# Reshaping a nanobody against a SnoaL-like protein

A phenylalanine on a loop, right beside an aspartate, marks a mixed hydrophobic and acidic site on the target, a SnoaL-like domain-containing protein from Pseudonocardiaceae.

Target sequence: MTATPETWIGRYYELCGAKDIDRAMEFWAPEGVLRFANFDPLVGRELIHSTLSELVNSWVKETHTLLNLWELTGGLVAFEMDVAFDRHDGQHVSVPGAAVCRVDGERFLEQRIYVDMAPVFAATAGV

Starting nanobody: DVQLQASGGGSVQAGGSLRLSCVASQNLSKGTFLGWYRQVPGSQRERVALIIARLTEYAGSVEGRFTISRDNAKNSIYLQMNNLKPEDSAVYYCRAQFFPAYWGQGTQVTVSS

Predicted structure:
Amino acid sequence: MTATPETWIGRYYELCGAKDIDRAMEFWAPEGVLRFANFDPLVGRELIHSTLSELVNSWVKETHTLLNLWELTGGLVAFEMDVAFDRHDGQHVSVPGAAVCRVDGERFLEQRIYVDMAPVFAATAGV
Amino acid sequence: DVQLQASGGGSVQAGGSLRLSCVASQNLSKGTFLGWYRQVPGSQRERVALIIARLTEYAGSVEGRFTISRDNAKNSIYLQMNNLKPEDSAVYYCRAQFFPAYWGQGTQVTVSS
Repeated sequence: MTATPETWIGRYYELCGAKDIDRAMEFWAPEGVLRFANFDPLVGRELIHSTLSELVNSWVKETHTLLNLWELTGGLVAFEMDVAFDRHDGQHVSVPGAAVCRVDGERFLEQRIYVDMAPVFAATAGV
Repeated sequence: DVQLQASGGGSVQAGGSLRLSCVASQNLSKGTFLGWYRQVPGSQRERVALIIARLTEYAGSVEGRFTISRDNAKNSIYLQMNNLKPEDSAVYYCRAQFFPAYWGQGTQVTVSS
């Protein structure tokens, strides 16, 4: 019996929050595409792997809380989440996010993440 | 505290290229949010390019013409500017986000018709 999207997507984000990107890559198809916020897309699991392994160093800790998830036809899954960040300056910032994914089994073919990262990256000291 | 030294500006004819450099006084960590901004007199600073890890983002007006990059061994970030236009004329500032953010002193780019 295969795991539900709530279960395996939740597991994926738990691994990302633990900075275990090596294991998180098991949930990506080899030719997967990650579209994160307004950044240019990352094409291919190898590039996603190396990029996320570096990105997790931008903060002390991140925690994902999966809120709502909708399974649609054609291998589409949409969901909402809250993402909490513990910054290196000691501040705690939470932002809402949403994603629309194409999946095959327990693997992302594409993950489109809609999130406003400005509060997370904001320079509190001004210009 | 981090100090950033920007260089590589100058005067160039439209269609030309310039490469801006920004050297940090200490190592730029992989998680550091780095960028190039530009400003003309009387306007707010405009974000031109952004890099964090291998993720890049560009202002629409420069996409396809400008490339941001970093060299961790040299504690540097770069902006390769190709096919320059007169509207690209500005003072260009590099920025590094270490919480707090640090800015370079700026380097002037002037593109003539």

That pair is target F39 and D40. Numbering runs sequentially along each chain, without an antibody scheme, and mutations always refer to the binder. Every structure and effect described here is computed, and none has been confirmed by experiment. Each trial modifies the reference, the best design so far.

## Trial 1: A53G

A53G removes a methyl group from CDR2. The starting design has no reliable pose, so the alanine's contacts are unknown. The variant underperforms in silico, and with its own placement also uncertain, no contact explains why.

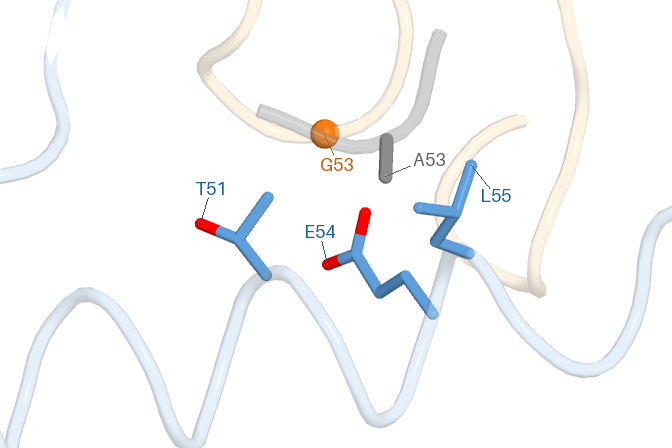
A53G near target T51, E54 and L55, with the old side chain gray, the new one orange and target residues blue. In every panel, a dashed line is a polar contact in that particular model; the text counts only contacts that most of the models share.

## Trial 2: A53R, T56H, Q97F

A53R and T56H in CDR2 and Q97F in CDR3 enlarge residues whose partners are unknown. Together they underperform in silico. No dependable pose emerges, and the starting design remains the reference.

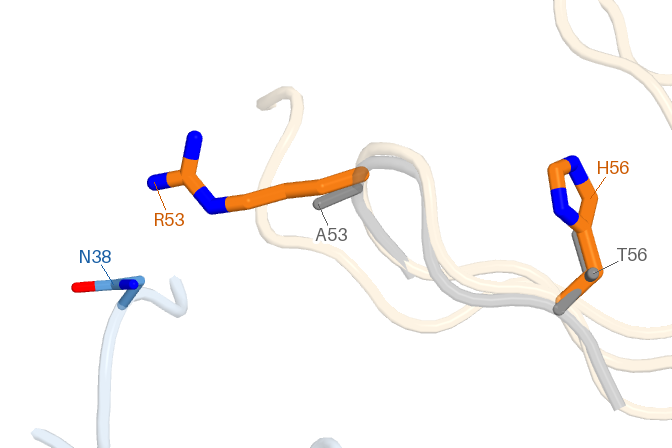
A53R and T56H near target N38, with the old binder laid onto the new pose.

## Trial 3: F98R

F98R replaces a CDR3 phenylalanine, its contacts undefined, with arginine. This design outperforms the reference in silico and takes its place. A defined pose now appears, in which binder R98 rests against target H88 and hydrogen-bonds to it and to the backbone of target N57. These directional bonds, unavailable to phenylalanine, may help settle the orientation.

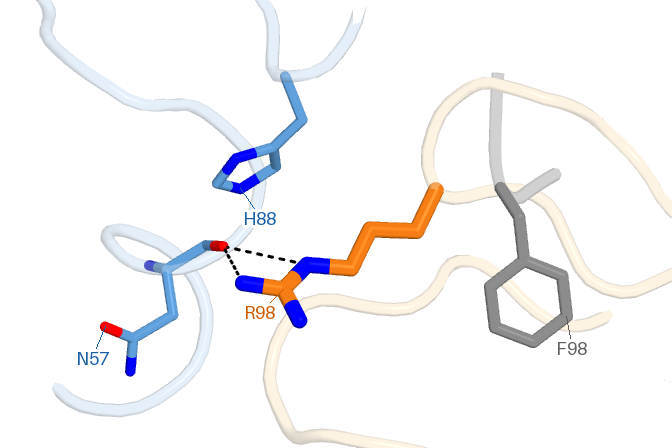
F98R with target N57 and H88.

## Trial 4: K30S

K30S shortens a CDR1 lysine that lies against target E54. The result underperforms in silico and is dropped. The pose becomes uncertain again, suggesting that this reference draws some support from the lysine.

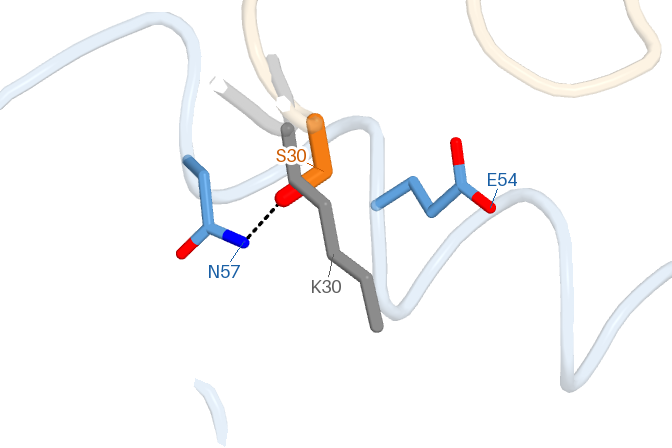
K30S with target E54 and N57.

## Trial 5: Y58R

Y58R puts arginine in place of a CDR2 tyrosine that only grazes target D40. In silico, the mutation outperforms the reference, and it is kept. Binder R58 forms a salt bridge with target D40, and binder E63 no longer sits near that like charge. Added attraction and relieved repulsion probably both contribute.

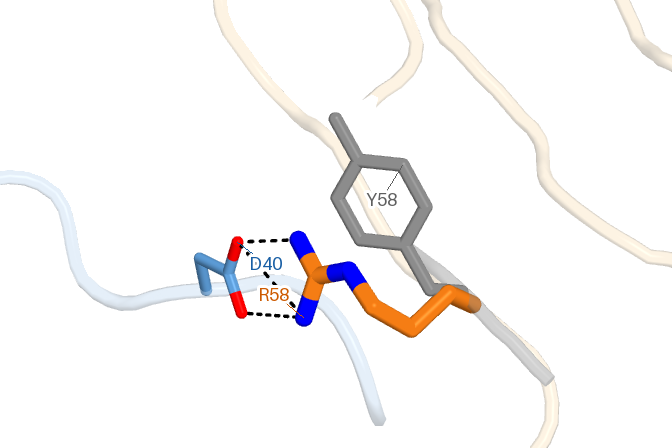
Y58R with target D40.

## Trial 6: L55F, E57V, F99Y

L55F alters a CDR2 leucine nestled among target F36, F39, L42, T51 and L55. E57V changes another neighbor of target F39, and F99Y adds a hydroxyl to a CDR3 ring touching target R87 and D89. The set underperforms heavily in silico, with no reliable pose. Crowding at binder position 55 is one possible cause.

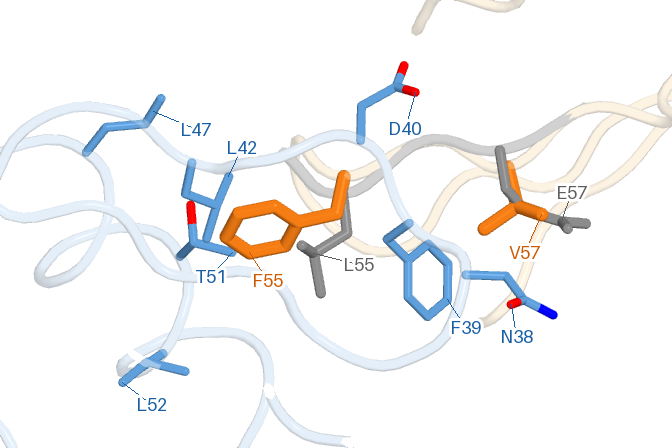
L55F and E57V laid onto the earlier pose, near target F39, L42 and T51.

## Trial 7: K30S, I52R

K30S trims the lysine now touching target E54 and N57, while I52R replaces a CDR2 isoleucine lying against target F39 and L55. The pair underperforms in silico by a wide margin and cannot be placed reliably. Burying a charge among hydrophobic residues may add to the cost already seen for K30S.

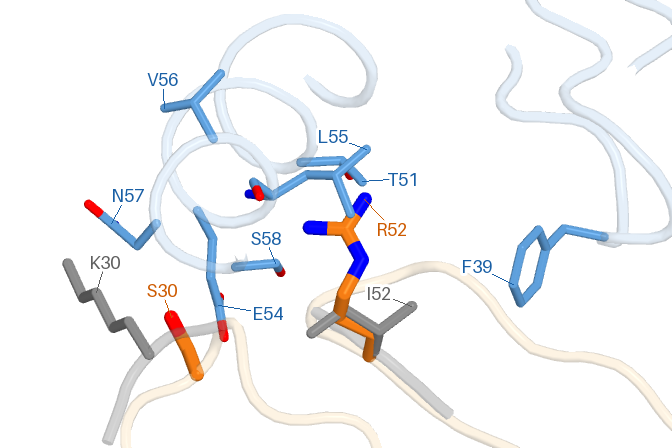
I52R and K30S laid onto the earlier pose, near target F39, E54, L55 and N57.

## Trial 8: I52G, A53S, R58K

Within CDR2, I52G removes the side chain facing target F39 and L55, A53S adds a hydroxyl beside target T51 and E54, and R58K shortens the partner of target D40. This variant greatly underperforms in silico and loses its defined pose. Lost hydrophobic contact is a plausible reason, though the mutations are not separated.

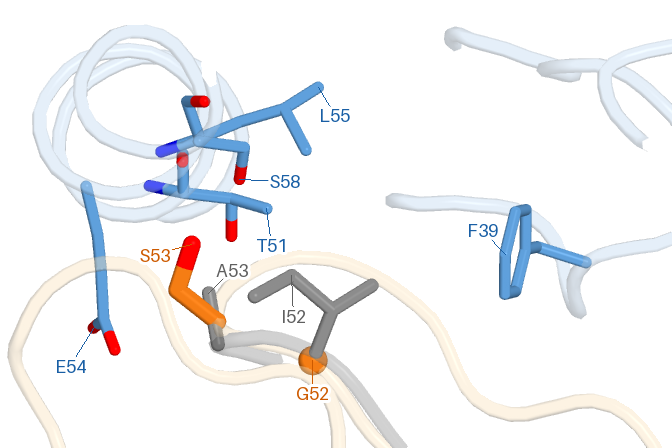
A53S and I52G laid onto the earlier pose, near target F39, T51, E54 and L55.

## Trial 9: K30L

K30L swaps the lysine beside target E54 and N57 for an uncharged side chain. It underperforms in silico, so the lysine stays. Leucine keeps only the target E54 contact. That glutamate's salt bridge passes from binder framework R70 to binder R54, and binder A53 leaves target T51. The rearrangement appears to be a poor trade.

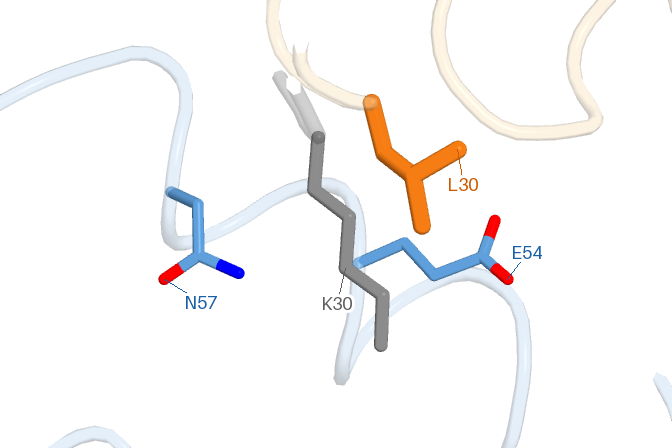
K30L with target E54 and N57.

## Trial 10: F33D, L50P, R58L

F33D replaces a CDR1 ring touching target S58 and F121, L50P alters a CDR2 contact with target F39, and R58L removes the charge paired with target D40. In silico the combination underperforms severely, leaving no trustworthy pose. An acid beside an aromatic ring, proline's backbone constraints and the missing salt bridge could each contribute.

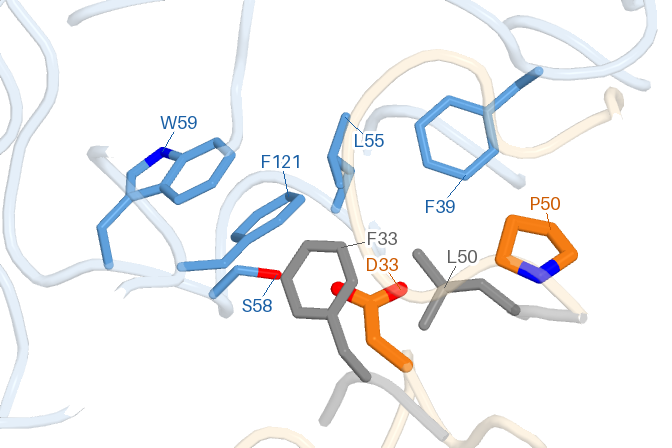
F33D and L50P laid onto the earlier pose, near target F39, S58 and F121.

## Trial 11: L55I

L55I substitutes an isomer for the leucine contacting target F36, F39, L42, T51 and L55. The variant underperforms sharply in silico, and its placement becomes uncertain. Isoleucine is similarly hydrophobic but branches nearer the backbone, so this patch probably selects for shape too.

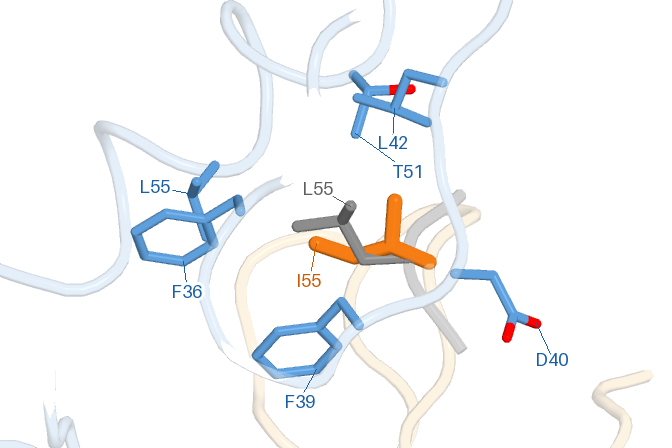
L55I with target F36, F39, L42, T51 and L55.

## Trial 12: I52N, R54M, L55W

I52N and L55W change the CDR2 residues meeting the hydrophobic patch around target F39, and R54M replaces an arginine against target L47. The design strongly underperforms in silico, without a settled pose. Polarity at binder position 52 or excess bulk at 55 could be responsible.

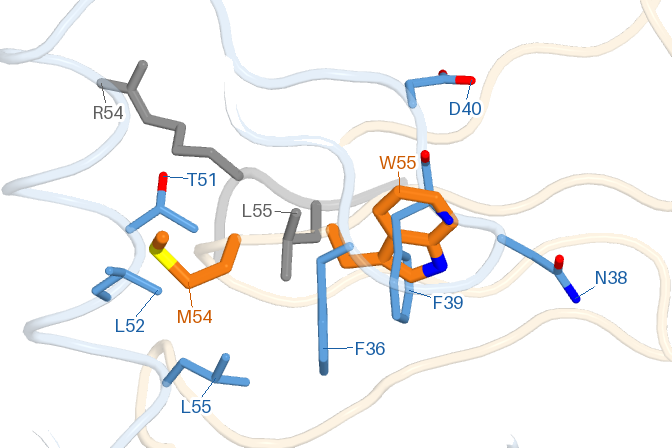
L55W and R54M laid onto the earlier pose, near target F36, F39, T51 and L55.

## Trial 13: I52L, A53V, T56L

I52L reshapes the contact with target F39 and L55, and A53V adds bulk against target T51 and E54. T56L replaces a threonine that hydrogen-bonds to target D40 through both backbone and side chain. These mutations underperform markedly in silico, and the reference stands. No reliable pose remains, perhaps because the threonine hydroxyl is missing or valine crowds the target helix.

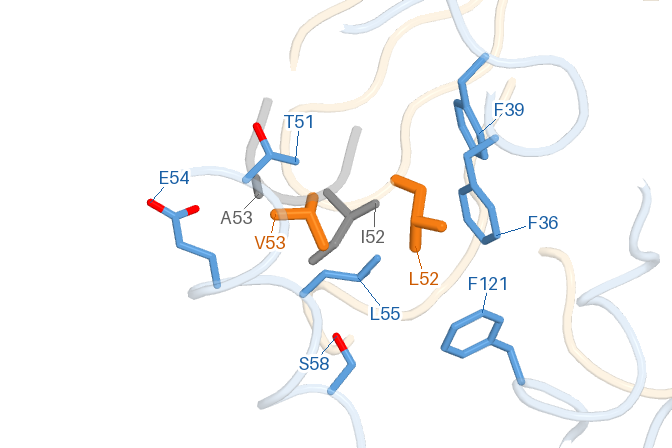
I52L and A53V with target F39, T51, E54 and L55.

## Trial 14: F99G

F99G removes the CDR3 ring resting on target R87 and D89. The variant outperforms in silico and becomes the reference. The glycine backbone hydrogen-bonds to target T124, and binder Q97 gains contact with target A123. A shift of CDR3 toward this stretch of the target may account for the gain.

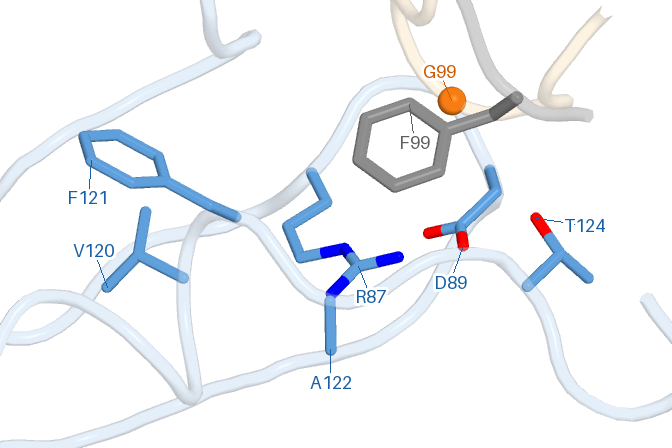
F99G with target R87, D89, F121 and T124.

## Trial 15: K30S, F33L, I52W

K30S shortens the lysine at target E54 and N57, F33L replaces the ring at target S58 and F121, and I52W enlarges the residue at target F39 and L55. The trio outperforms the reference in silico and is carried forward.

Binder W52 spreads across target F36, F39, L55, S58, W59, M117 and F121, hydrogen-bonding to S58. Binder S30 hydrogen-bonds to target N57 and the target E54 backbone, while binder L33 retains target F121. Elsewhere, binder R54 pairs with target E54, and binder L50 loses target F39 and F121. Tryptophan's broad ring plausibly suits this aromatic surface, but its contribution is not isolated.

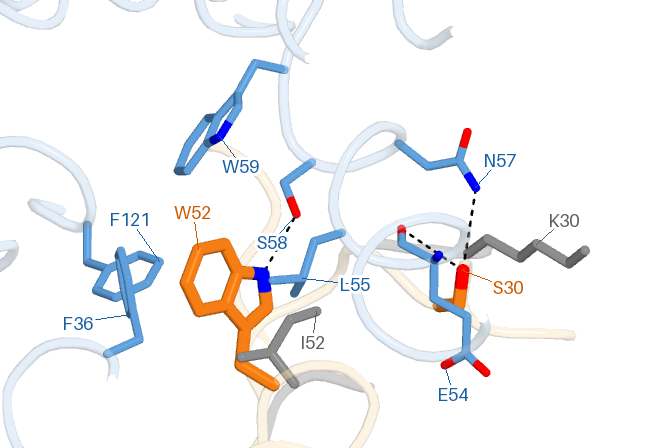
I52W and K30S with target F36, E54, N57, S58, W59 and F121.

## Trial 16: T32Y, R54G

T32Y changes a CDR1 residue with no lasting target contact. R54G removes an arginine that hydrogen-bonds to target S50, touches target T51 and forms a salt bridge with target E54. In silico the pair outperforms the reference, and both mutations are kept.

Binder Y32 finds no steady partner, and binder G54 merely brushes target L42 and T51. Binder R70 takes over the salt bridge, binder A53 and Q97 regain target T51 and A123 respectively, and binder S30 loses its contacts. Glycine may let CDR2 seat better, although an indirect effect of the tyrosine is also possible.

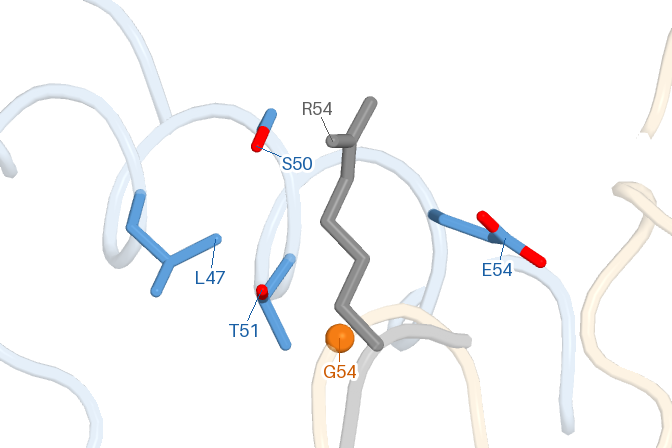
R54G with target L47, S50, T51 and E54.

## Trial 17: L55N

L55N puts an amide where leucine meets target F36, F39, L42 and T51. It underperforms in silico and is set aside. Asparagine retains only target F39, and binder Q97 loses target A123. A smaller, polar side chain likely covers this hydrophobic patch less well.

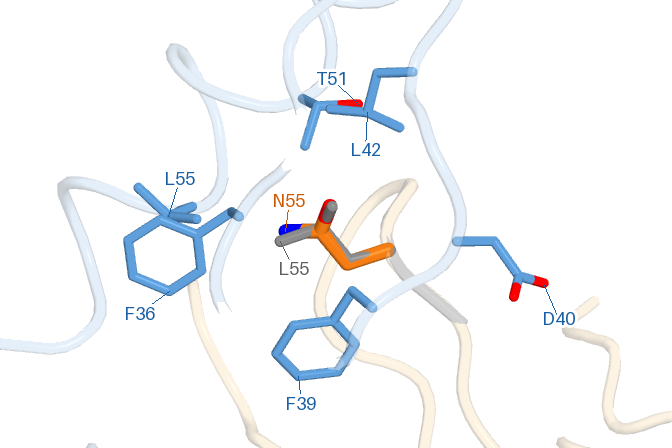
L55N with target F36, F39, L42 and T51.

## Trial 18: G99Y

G99Y introduces a ring where glycine now only skims target R87, D89 and A122 through T124. The variant performs about level with the reference in silico, so glycine stays. Tyrosine contacts target R87, H88 and D89 and hydrogen-bonds to the target S58 backbone, while binder Q97 shifts from target A123 to F121. Why the added contacts bring no gain is unclear.

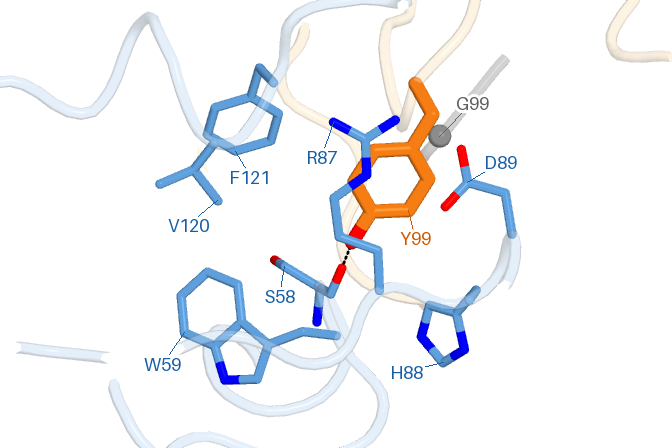
G99Y with target S58, R87, H88 and D89.

## The resulting design

The best design comes from trial 16 and far outperforms the start in silico, with a confidently predicted interface. It carries K30S, T32Y, F33L, I52W, R54G, Y58R, F98R and F99G.

Final sequence: DVQLQASGGGSVQAGGSLRLSCVASQNLSSGYLLGWYRQVPGSQRERVALIWAGLTERAGSVEGRFTISRDNAKNSIYLQMNNLKPEDSAVYYCRAQRGPAYWGQGTQVTVSS

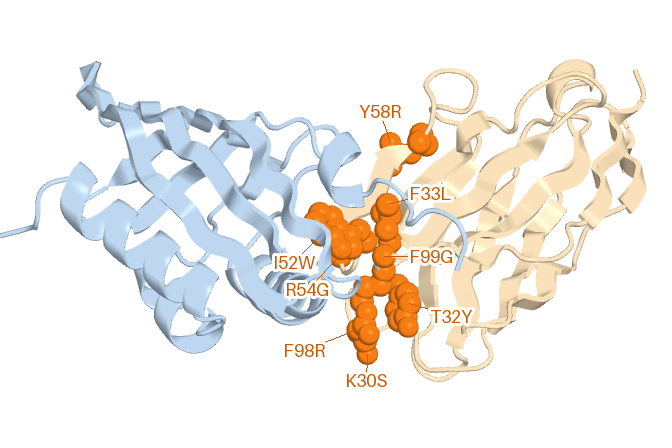
The final complex, with the target pale blue, the binder pale orange and side chains that differ from the start as orange spheres.

## What this target wants

The predictions favor a CDR2 that covers the hydrophobic surface around target F39. Leucine beats both isoleucine and asparagine at binder position 55. Tryptophan at 52 reaches across to target W59 and F121, although its benefit appears only alongside other mutations. Small residues at binder positions 53 and 54 seem to suit the neighboring target helix.

Around this core, the modelled interface is largely polar. Binder T56 hydrogen-bonds to target D40, binder R58 and R70 pair with target D40 and E54 respectively, and binder R98 lies against target S58 and H88. The arginines at 58 and 98 each help as single mutations. Binder position 99 accepts either glycine or tyrosine.

The predictions argue against replacing binder L55. Less directly, since the evidence comes from combined mutations, they also disfavor charged or small polar residues at binder position 52, extra bulk at 53, and giving up the bonds to target D40.